Side-chain changes in a minibinder against a Deinococcus DUF3108 protein

The starting design was a 77-residue, three-helix minibinder set against a DUF3108 domain-containing protein from Deinococcus, possibly just one domain of it.

Target sequence: MQTYLPPGTRTYQMSSGQMASGADKSVMTIKATPLSGDRMNVQTTMNGKTTPIVWTCTASGMKASIPAGAGGAQVNVDAGFLPDARKWKAGYSWNSSSKVNVNAPGVGGMNMTSTTVSKIVKQEKVTVPAGTFTALRVDSTTSMKMSLPAGTKLPPGMDLNQMTGGKTSTSAWYVQGVGMVKTTSADGSFSMVLTKIGK

Starting binder sequence: MSEDEARRLEESKRGLRRFLRDRGKSEEEIDEVQRALLKEGFEASGFFWNLGIPISYAEAFPLVLLKYFLRKMAEEQ

Structure prediction before any mutation:
């Protein structure tokens, strides 16, 4: 698993290619550091704020979580999955699910659940600022649903189902020994490209 | 952006603007808040990717907006 989420520092440029009023570029840095017990601490830095995400290795792959108290609000995350490195070949597919609970002051809990179906589609060359790589492309479709505590009122004219519940298709390119080098959403609203590899 | 995702995003923006107008905010103030929340939604997309939850901006912005509304309504109690 460490082969597709290896230790070290990786810097990405995030972009919105089609959001004219929100067309921003931001820098995100990850620093992945091994922990005891077959875990990886992945510190993510954006806008001067660093958040740790812990990936735990199991026989089938790695699973992400957030330590209690990280990020300011109480967050309980049973999140994403990366298959064991031996599974990474074209044609392999997997399902994953995530739960994110956010408890904000004065609001109560917000619960997000998601399901993702992923497939390694093919090997192909990809060029990003950090270099040209031969990568495995993973295509994913994610469905997301949000729920609120009973009795929660939304502003007039707002409907939770209209605001959430859509499907998102994405592609991500992974390189053995490097990690993810590029991702794009099919709607063009989000992308990340690797700009630097460090230690 | 798909036609459905673009429509959902515009509906969310309209909801935000109505919420703020109902509270007496000027159009200039509303523009500033909208711009800040759109940026926060963009950053949330990157955060979810690091959690292994691959979503687009069209999914991330409504989450940020919902959190904003609930916080503001709680402050009014």
């Amino acid at each position: 698993m460490q082969t597709y989420l290896p230790p070290g520092t990786r810097t990405y440029q995030m972009s919105s290619g089609q959001m004219a009023s929100g067309a921003d570029k931001s820098v995100m840095t990850i620093k992945a550091t091994p922990l005891s017990g077959d875990r990886m601490n992945v510190q993510t830095t954006m806008n001067g704020k660093t958040t740790p995400i812990v990936w735990t290795c199991t026989a089938s792959g790695m699973k992400a979580s957030i330590p209690a108290g990280a990020g300011g609000a109480q967050v309980n995350v049973d999140a994403g999955f990366l298959p064991d490195a031996r599974k990474w070949k074209a044609g392999y597919s997997w399902n994953s699910s995530s739960k994110v609970n956010v408890n904000a002051p004065g609001v109560g809990g917000m619960n997000m659940t998601s399901t993702t179906v992923s497939k390694i589609v093919k090997q192909e060359k990809v060029t990003v600022p950090a270099g040209t790589f031969t990568a495995l492309r993973v295509d994913s479709t994610t469905s997301m649903k949000m729920s609120l505590p009973a009795g929660t009122k939304l502003p007039p004219g707002m409907d939770l189902n209209q605001m959430t519940g859509g499907k998102t298709s994405t592609s991500a390119w992974y390189v053995q020994g490097v990690g993810m080098v590029k991702t794009t959403s099919a709607d063009g609203s989000f992308s990340m490209v690797l700009t630097k590899i460090g230690k | 952006m798909s036609e459905d995702e673009a429509r959902r995003l515009e509906e969310s923006k309209r909801g935000l603007r109505r919420f703020l107008r109902d509270r007496g905010k000027s159009e200039e103030e509303i523009d500033e808040v909208q711009r800040a929340l759109l940026k926060e939604g963009f950053e949330a997309s990157g955060f979810f990717w690091n959690l292994g939850i691959p979503i687009s901006y069209a999914e991330a912005f409504p989450l940020v907006l919902l959190k904003y509304f609930l916080r503001k309504m709680a402050e009014e109690q």

Every structure and outcome here came from computation, not from experiment.

Helix 2 of the binder lay across the target's strands, with F42 against target M14, S15, S16 and F190, and F47, F48, W49 and L51 on largely nonpolar surface. The following loop reached target T142 and M144. Helix 3 ran along target M110, M146, M158 and M163, while helix 1 made few contacts. Each mutant was built on and compared with the best design so far, called the parent.

With W49->I in helix 2 and M73->Q in helix 3, the binder was predicted to perform like the parent. The smaller isoleucine kept target T183 and F190 but traded T170 and A172 for M180. At binder position 73, contact with target P155 gave way to a hydrogen bond to the backbone of K153. Losses and gains may have balanced, and neither change was kept.

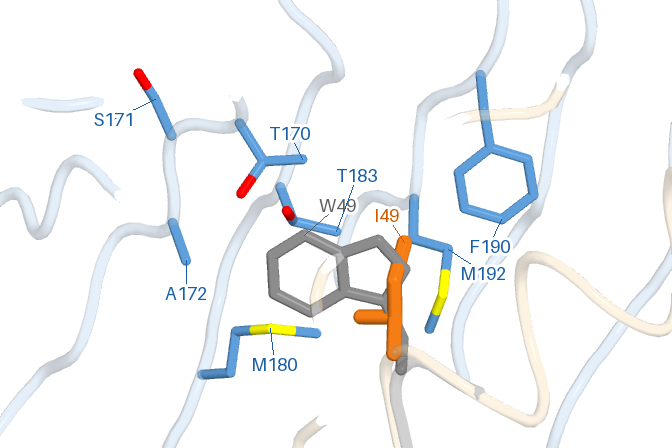
W49->I, with the old side chain gray, the new one orange, and target residues including T170, M180, T183 and F190 blue. Here and below, any dashes link polar atoms that lie close in one sampled model; the discussion ignores those that don't recur across predictions.

For L66->A in helix 3, computed affinity matched that of the parent, which was retained. Leucine had touched target M110, M146 and L148, whereas alanine reached only M146. Binder L63 picked up target M112, which perhaps offset the loss.

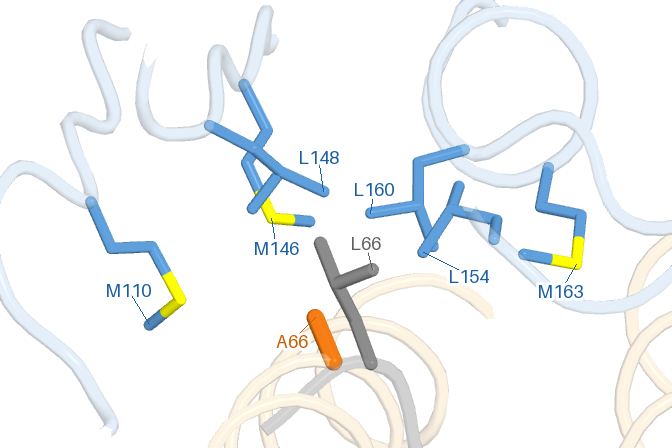
L66->A among target M110, M146, L148 and M163.

Predicted affinity for the E59->D mutant went up. Near the start of helix 3, glutamate had rested against target G166. Aspartate instead lay against target M144 and hydrogen-bonded to T168. It carries the same charge on a side chain one carbon shorter, so the gain probably came from better placement of the carboxylate. This mutant became the parent.

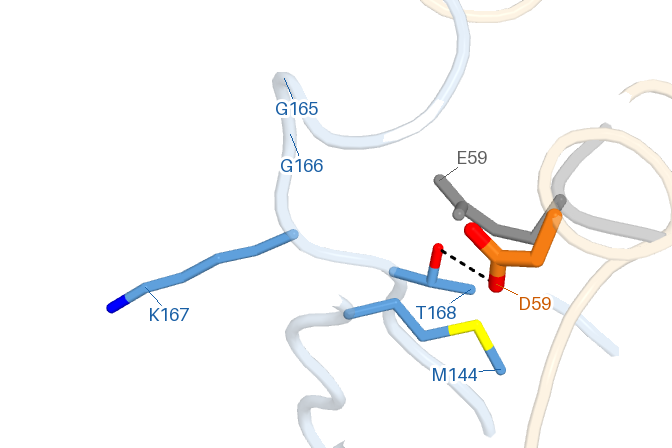
E59->D beside target M144, G166 and T168.

N50->Q in helix 2 left modelled binding essentially unchanged. Asparagine had hydrogen-bonded to target T44 and touched target I53, while the longer glutamine met target M28 and I30. Exchanging a polar contact for nonpolar ones seemed an even trade, and asparagine stayed.

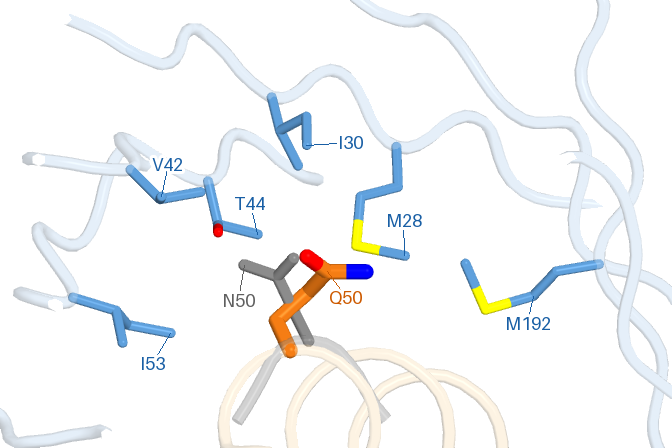
N50->Q with target M28, I30, T44 and I53.

The pair K39->R in helix 2 and K67->I in helix 3 was predicted to be inconsequential and was not kept. Either basic residue at binder position 39 only grazed the target near M19. Isoleucine at 67 leaned on target M110 as lysine had, suggesting that this contact needed only a stretch of hydrocarbon.

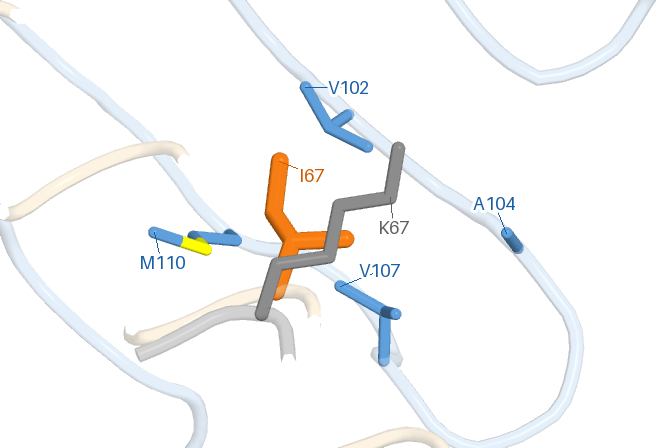
K67->I near target V102, V107 and M110.

Carrying E5->R in helix 1 with F42->Y and F48->Y in helix 2, the binder was expected to do about as well as the parent. Arginine removed a negative charge from beside target D187 and hydrogen-bonded to target T168 and the G165 backbone. Binder Y42 kept the old ring's contacts and added hydrogen bonds to the backbone of target M14, S15 and D24. Binder Y48 touched target V100 as well as M112. The extra bonds brought no net benefit, perhaps because polar groups must give up water to form them, and the parent stood.

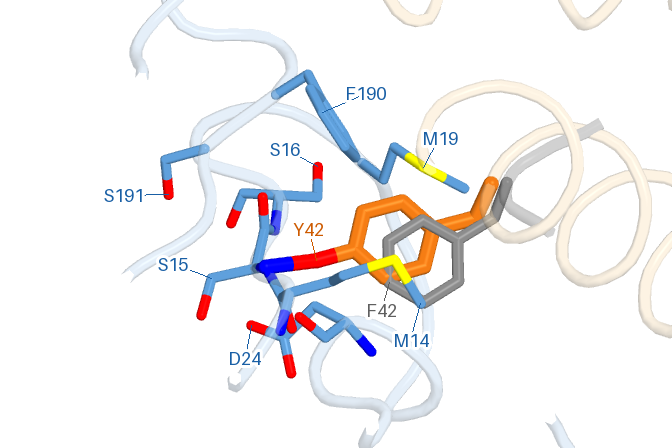
F42->Y against target M14, S15, D24 and F190.

With S45->Q in helix 2, computed affinity increased. Both serine and glutamine lay against target F190, although the longer side chain may have covered the ring better. Elsewhere, binder M1 gained a hydrogen bond to target D187, and binder R8 gained one to the backbone of target M163. The local contacts alone did not explain the gain. Q45 was carried forward.

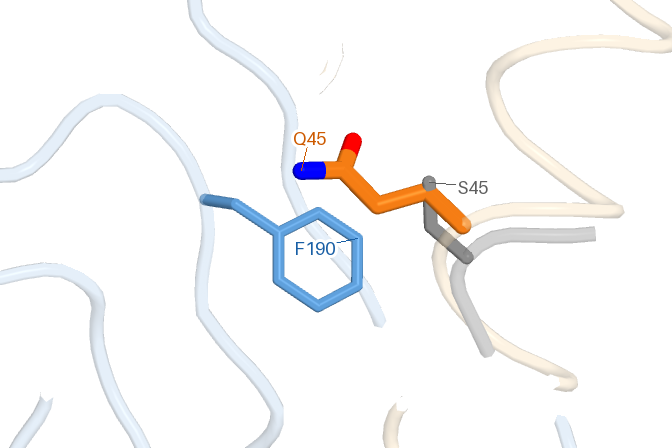
S45->Q next to target F190.

Predicted affinity for the E5->L mutant went down, so glutamate remained. This helix 1 residue had sat near the like charge of target D187, which leucine only brushed. Relieving repulsion would ordinarily help, so the contacts did not account for the result. Since arginine had been tolerated here alongside other changes, the site may have preferred a polar residue.

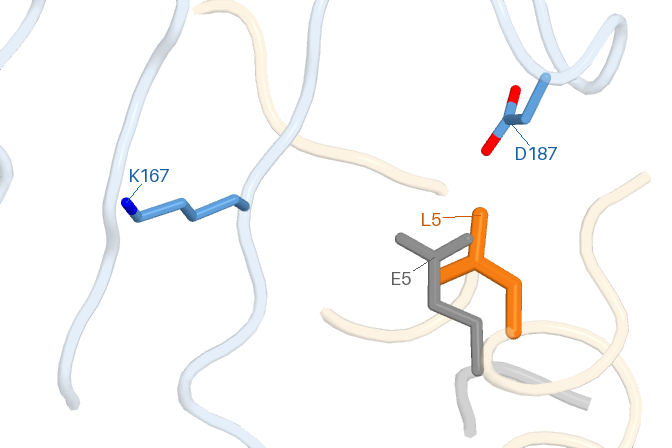
E5->L near target K167 and D187.

Together, R7->K in helix 1, I53->H in the loop after helix 2 and Y57->Q in helix 3 weakened predicted binding. Lysine lost arginine's faint contact with target Q162. Histidine kept isoleucine's contact with target S98, added S96 and S97, and hydrogen-bonded to T116. Glutamine gave up tyrosine's contact with target Q18 and scarcely reached S189. A polar ring may have suited the loop less well than isoleucine, but no single change could be blamed, and all were dropped.

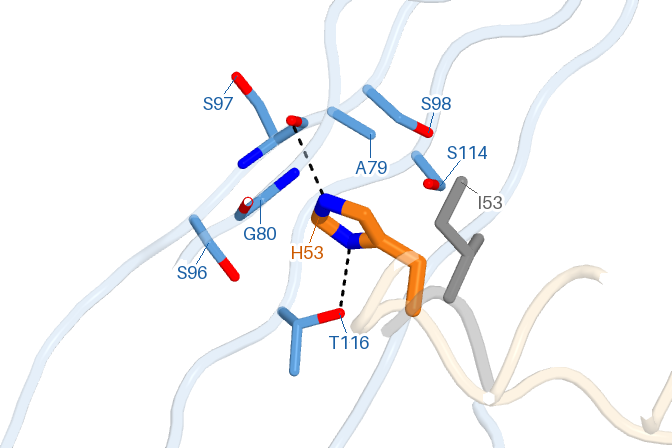
Binder change I53->H with target S96, S97, S98 and T116.

The computed verdict on R18->Q in helix 1 was neutral. Arginine had only skimmed target P156 and G157, and glutamine made no lasting contact, so there was apparently little to lose. The parent was retained.

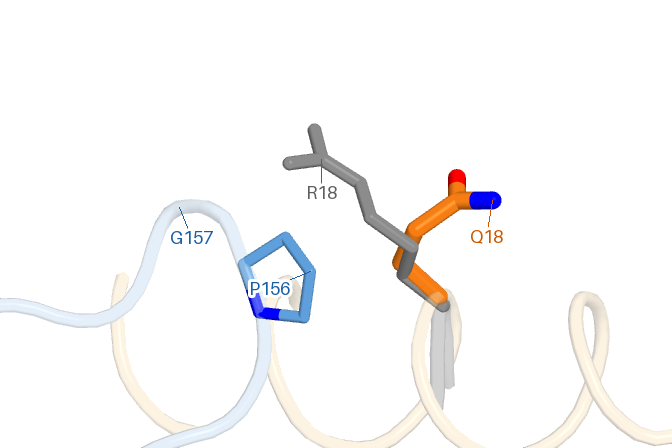
R18->Q near target P156 and G157.

With E11->D in helix 1 and L66->F in helix 3, the binder was predicted to be level with the parent. Aspartate lost a marginal contact with target Q162. Phenylalanine reached target M146, L154 and L160 in addition to leucine's partner M163, but binder P62 and M73 lost their contacts with target M163 and P155, respectively. Taken with the earlier alanine, this suggested that size mattered little at position 66. Neither change was kept.

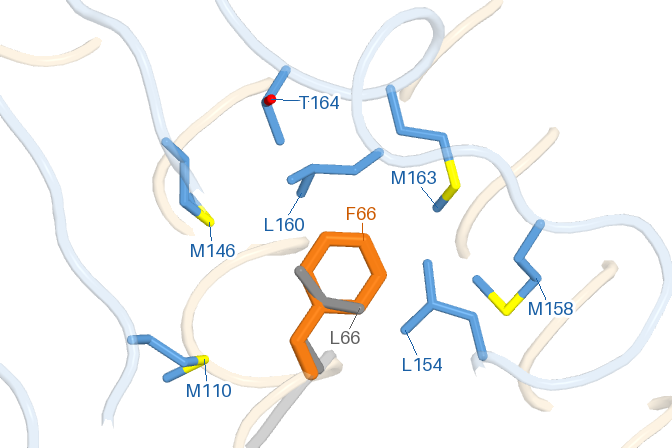
L66->F among target M146, L154, L160 and M163.

For S56->D in the loop before helix 3, combined with L70->F in that helix, modelled affinity rose above the parent's. Aspartate preserved the backbone hydrogen bond to target T168 and also settled against that residue. Leucine at 70 had touched only target V107, whereas phenylalanine also met M110, L148, T152 and L154. Binder R7 gained hydrogen bonds to target Q162, and binder R8 came against target T164 while losing its bond to M163. The ring plausibly filled a nonpolar hollow between target loops, though its effect was not isolated. Both changes entered the parent.

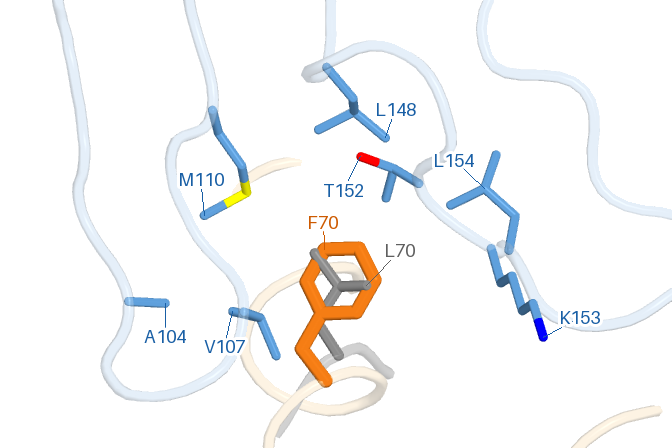
L70->F among target V107, M110, L148, T152 and L154.

Predicted affinity for the R8->A mutant fell. From helix 1, arginine had stretched along target M163 and T164, while alanine hardly reached Q162. Binder R7 also lost its hydrogen bonds to target Q162. The long side chain at 8 probably helped seat helix 1 on this part of the target, and it was retained.

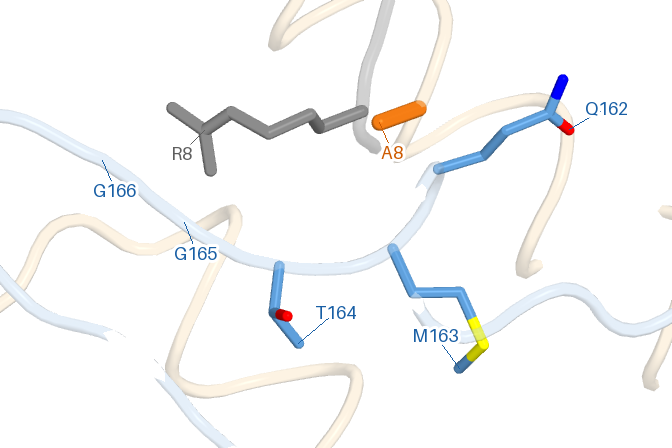
R8->A beside target Q162, M163 and T164.

R8->H in helix 1, with L38->V and F48->M in helix 2, weakened computed binding. Histidine touched target Q162 in place of M163 and T164, and the hydrogen bonds from binder R7 again disappeared. The shorter valine nearly lost target M19, and methionine kept target M112 but not V100. The result fitted a need for reach at position 8, although either helix 2 change could have contributed. The parent stood.

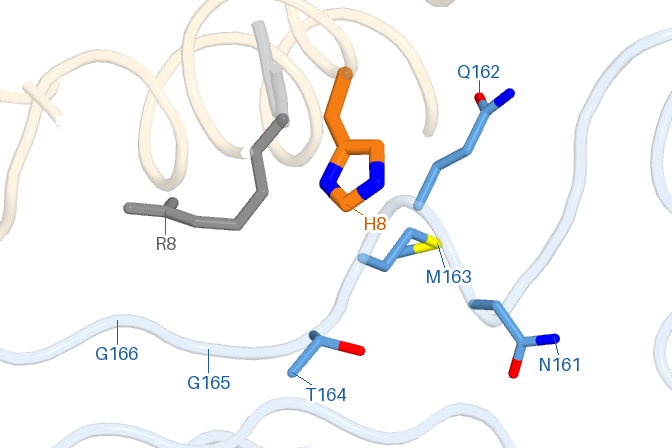
R8->H with target N161, Q162, M163 and T164.

The combination of E11->A in helix 1 and Y57->L in helix 3 was predicted to make little difference and was not adopted. Alanine touched target Q162 as glutamate had, while leucine lost tyrosine's contact with target M19 and found no stable replacement. The bonds from binder R7 to target Q162 vanished here too, which suggested that their loss alone had not caused the setbacks at position 8.

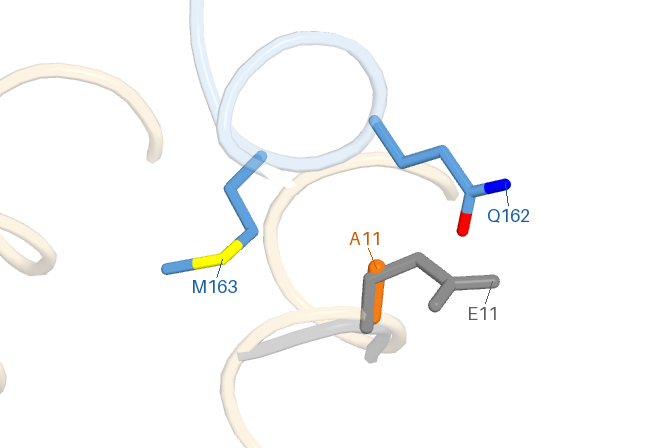
E11->A beside target Q162 and M163.

With Y57->L, P62->A and F69->V, all in helix 3, the binder was predicted to outperform the parent. Leucine touched target Q18 instead of M19. Alanine kept target M163 but lost T164, and valine held phenylalanine's partners, target P155 and M158. Contacts gained elsewhere, such as binder F47 with target T44, had also appeared in the preceding neutral mutant and so explained little. Replacing proline, which lacks the amide hydrogen needed for helical hydrogen bonding, may have steadied the helix, but that change was never tested alone. All three were kept.

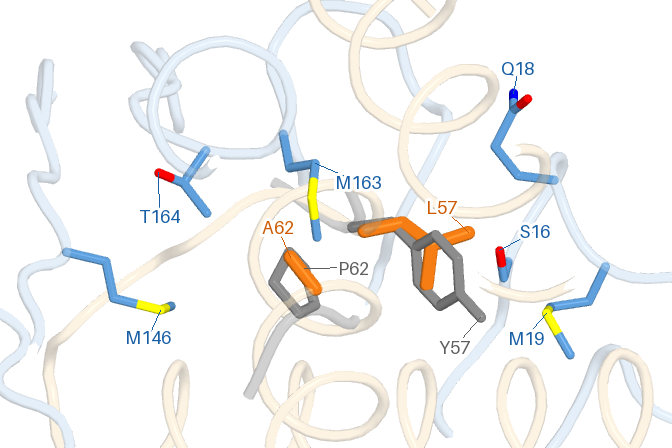
P62->A and Y57->L with target Q18, M19, M163 and T164.

That mutant was the best design overall, combining S45->Q, S56->D, Y57->L, E59->D, P62->A, F69->V and L70->F. Its predicted binding was far better than that of the starting design, and its interface was modelled with confidence.

Final binder sequence: MSEDEARRLEESKRGLRRFLRDRGKSEEEIDEVQRALLKEGFEAQGFFWNLGIPIDLADAFALVLLKYVFRKMAEEQ

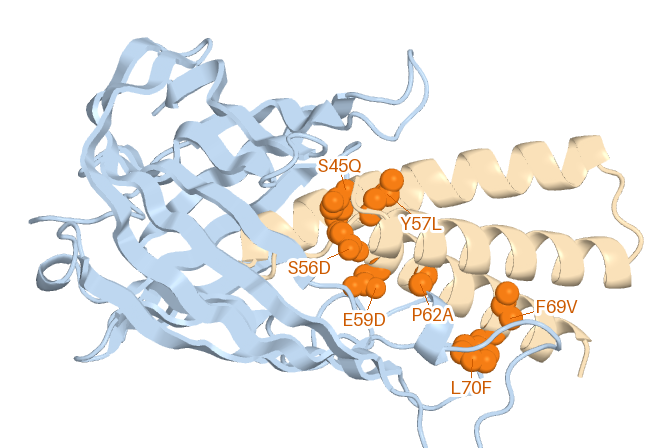
The final complex, with the target pale blue, the binder pale orange and the side chains that differ from the start as orange spheres.

The predictions favored a binder that covered this target's methionine-rich surface with nonpolar side chains. Aromatic residues at binder positions 42, 47, 48 and 49, with aliphatic L51, I53, I55 and L63, carried the interface over the strands, while F70 extended it into the target's loops. The clearest individual preferences were for a short acid at 59, glutamine over serine at 45, and a long arginine at 8. Aspartate at 56 with phenylalanine at 70 was favored as a pair, and leucine, alanine and valine at 57, 62 and 69 as a group. Binder positions 11, 18, 39, 50, 66 and 67 appeared tolerant of the changes tried.

The predictions argued against shortening binder R8 or putting leucine at position 5. Less certainly, because these came with other changes, they also disfavored histidine at 53 and smaller side chains at 38 and 48. Added hydrogen bonds or added bulk did not in themselves guarantee better predicted binding.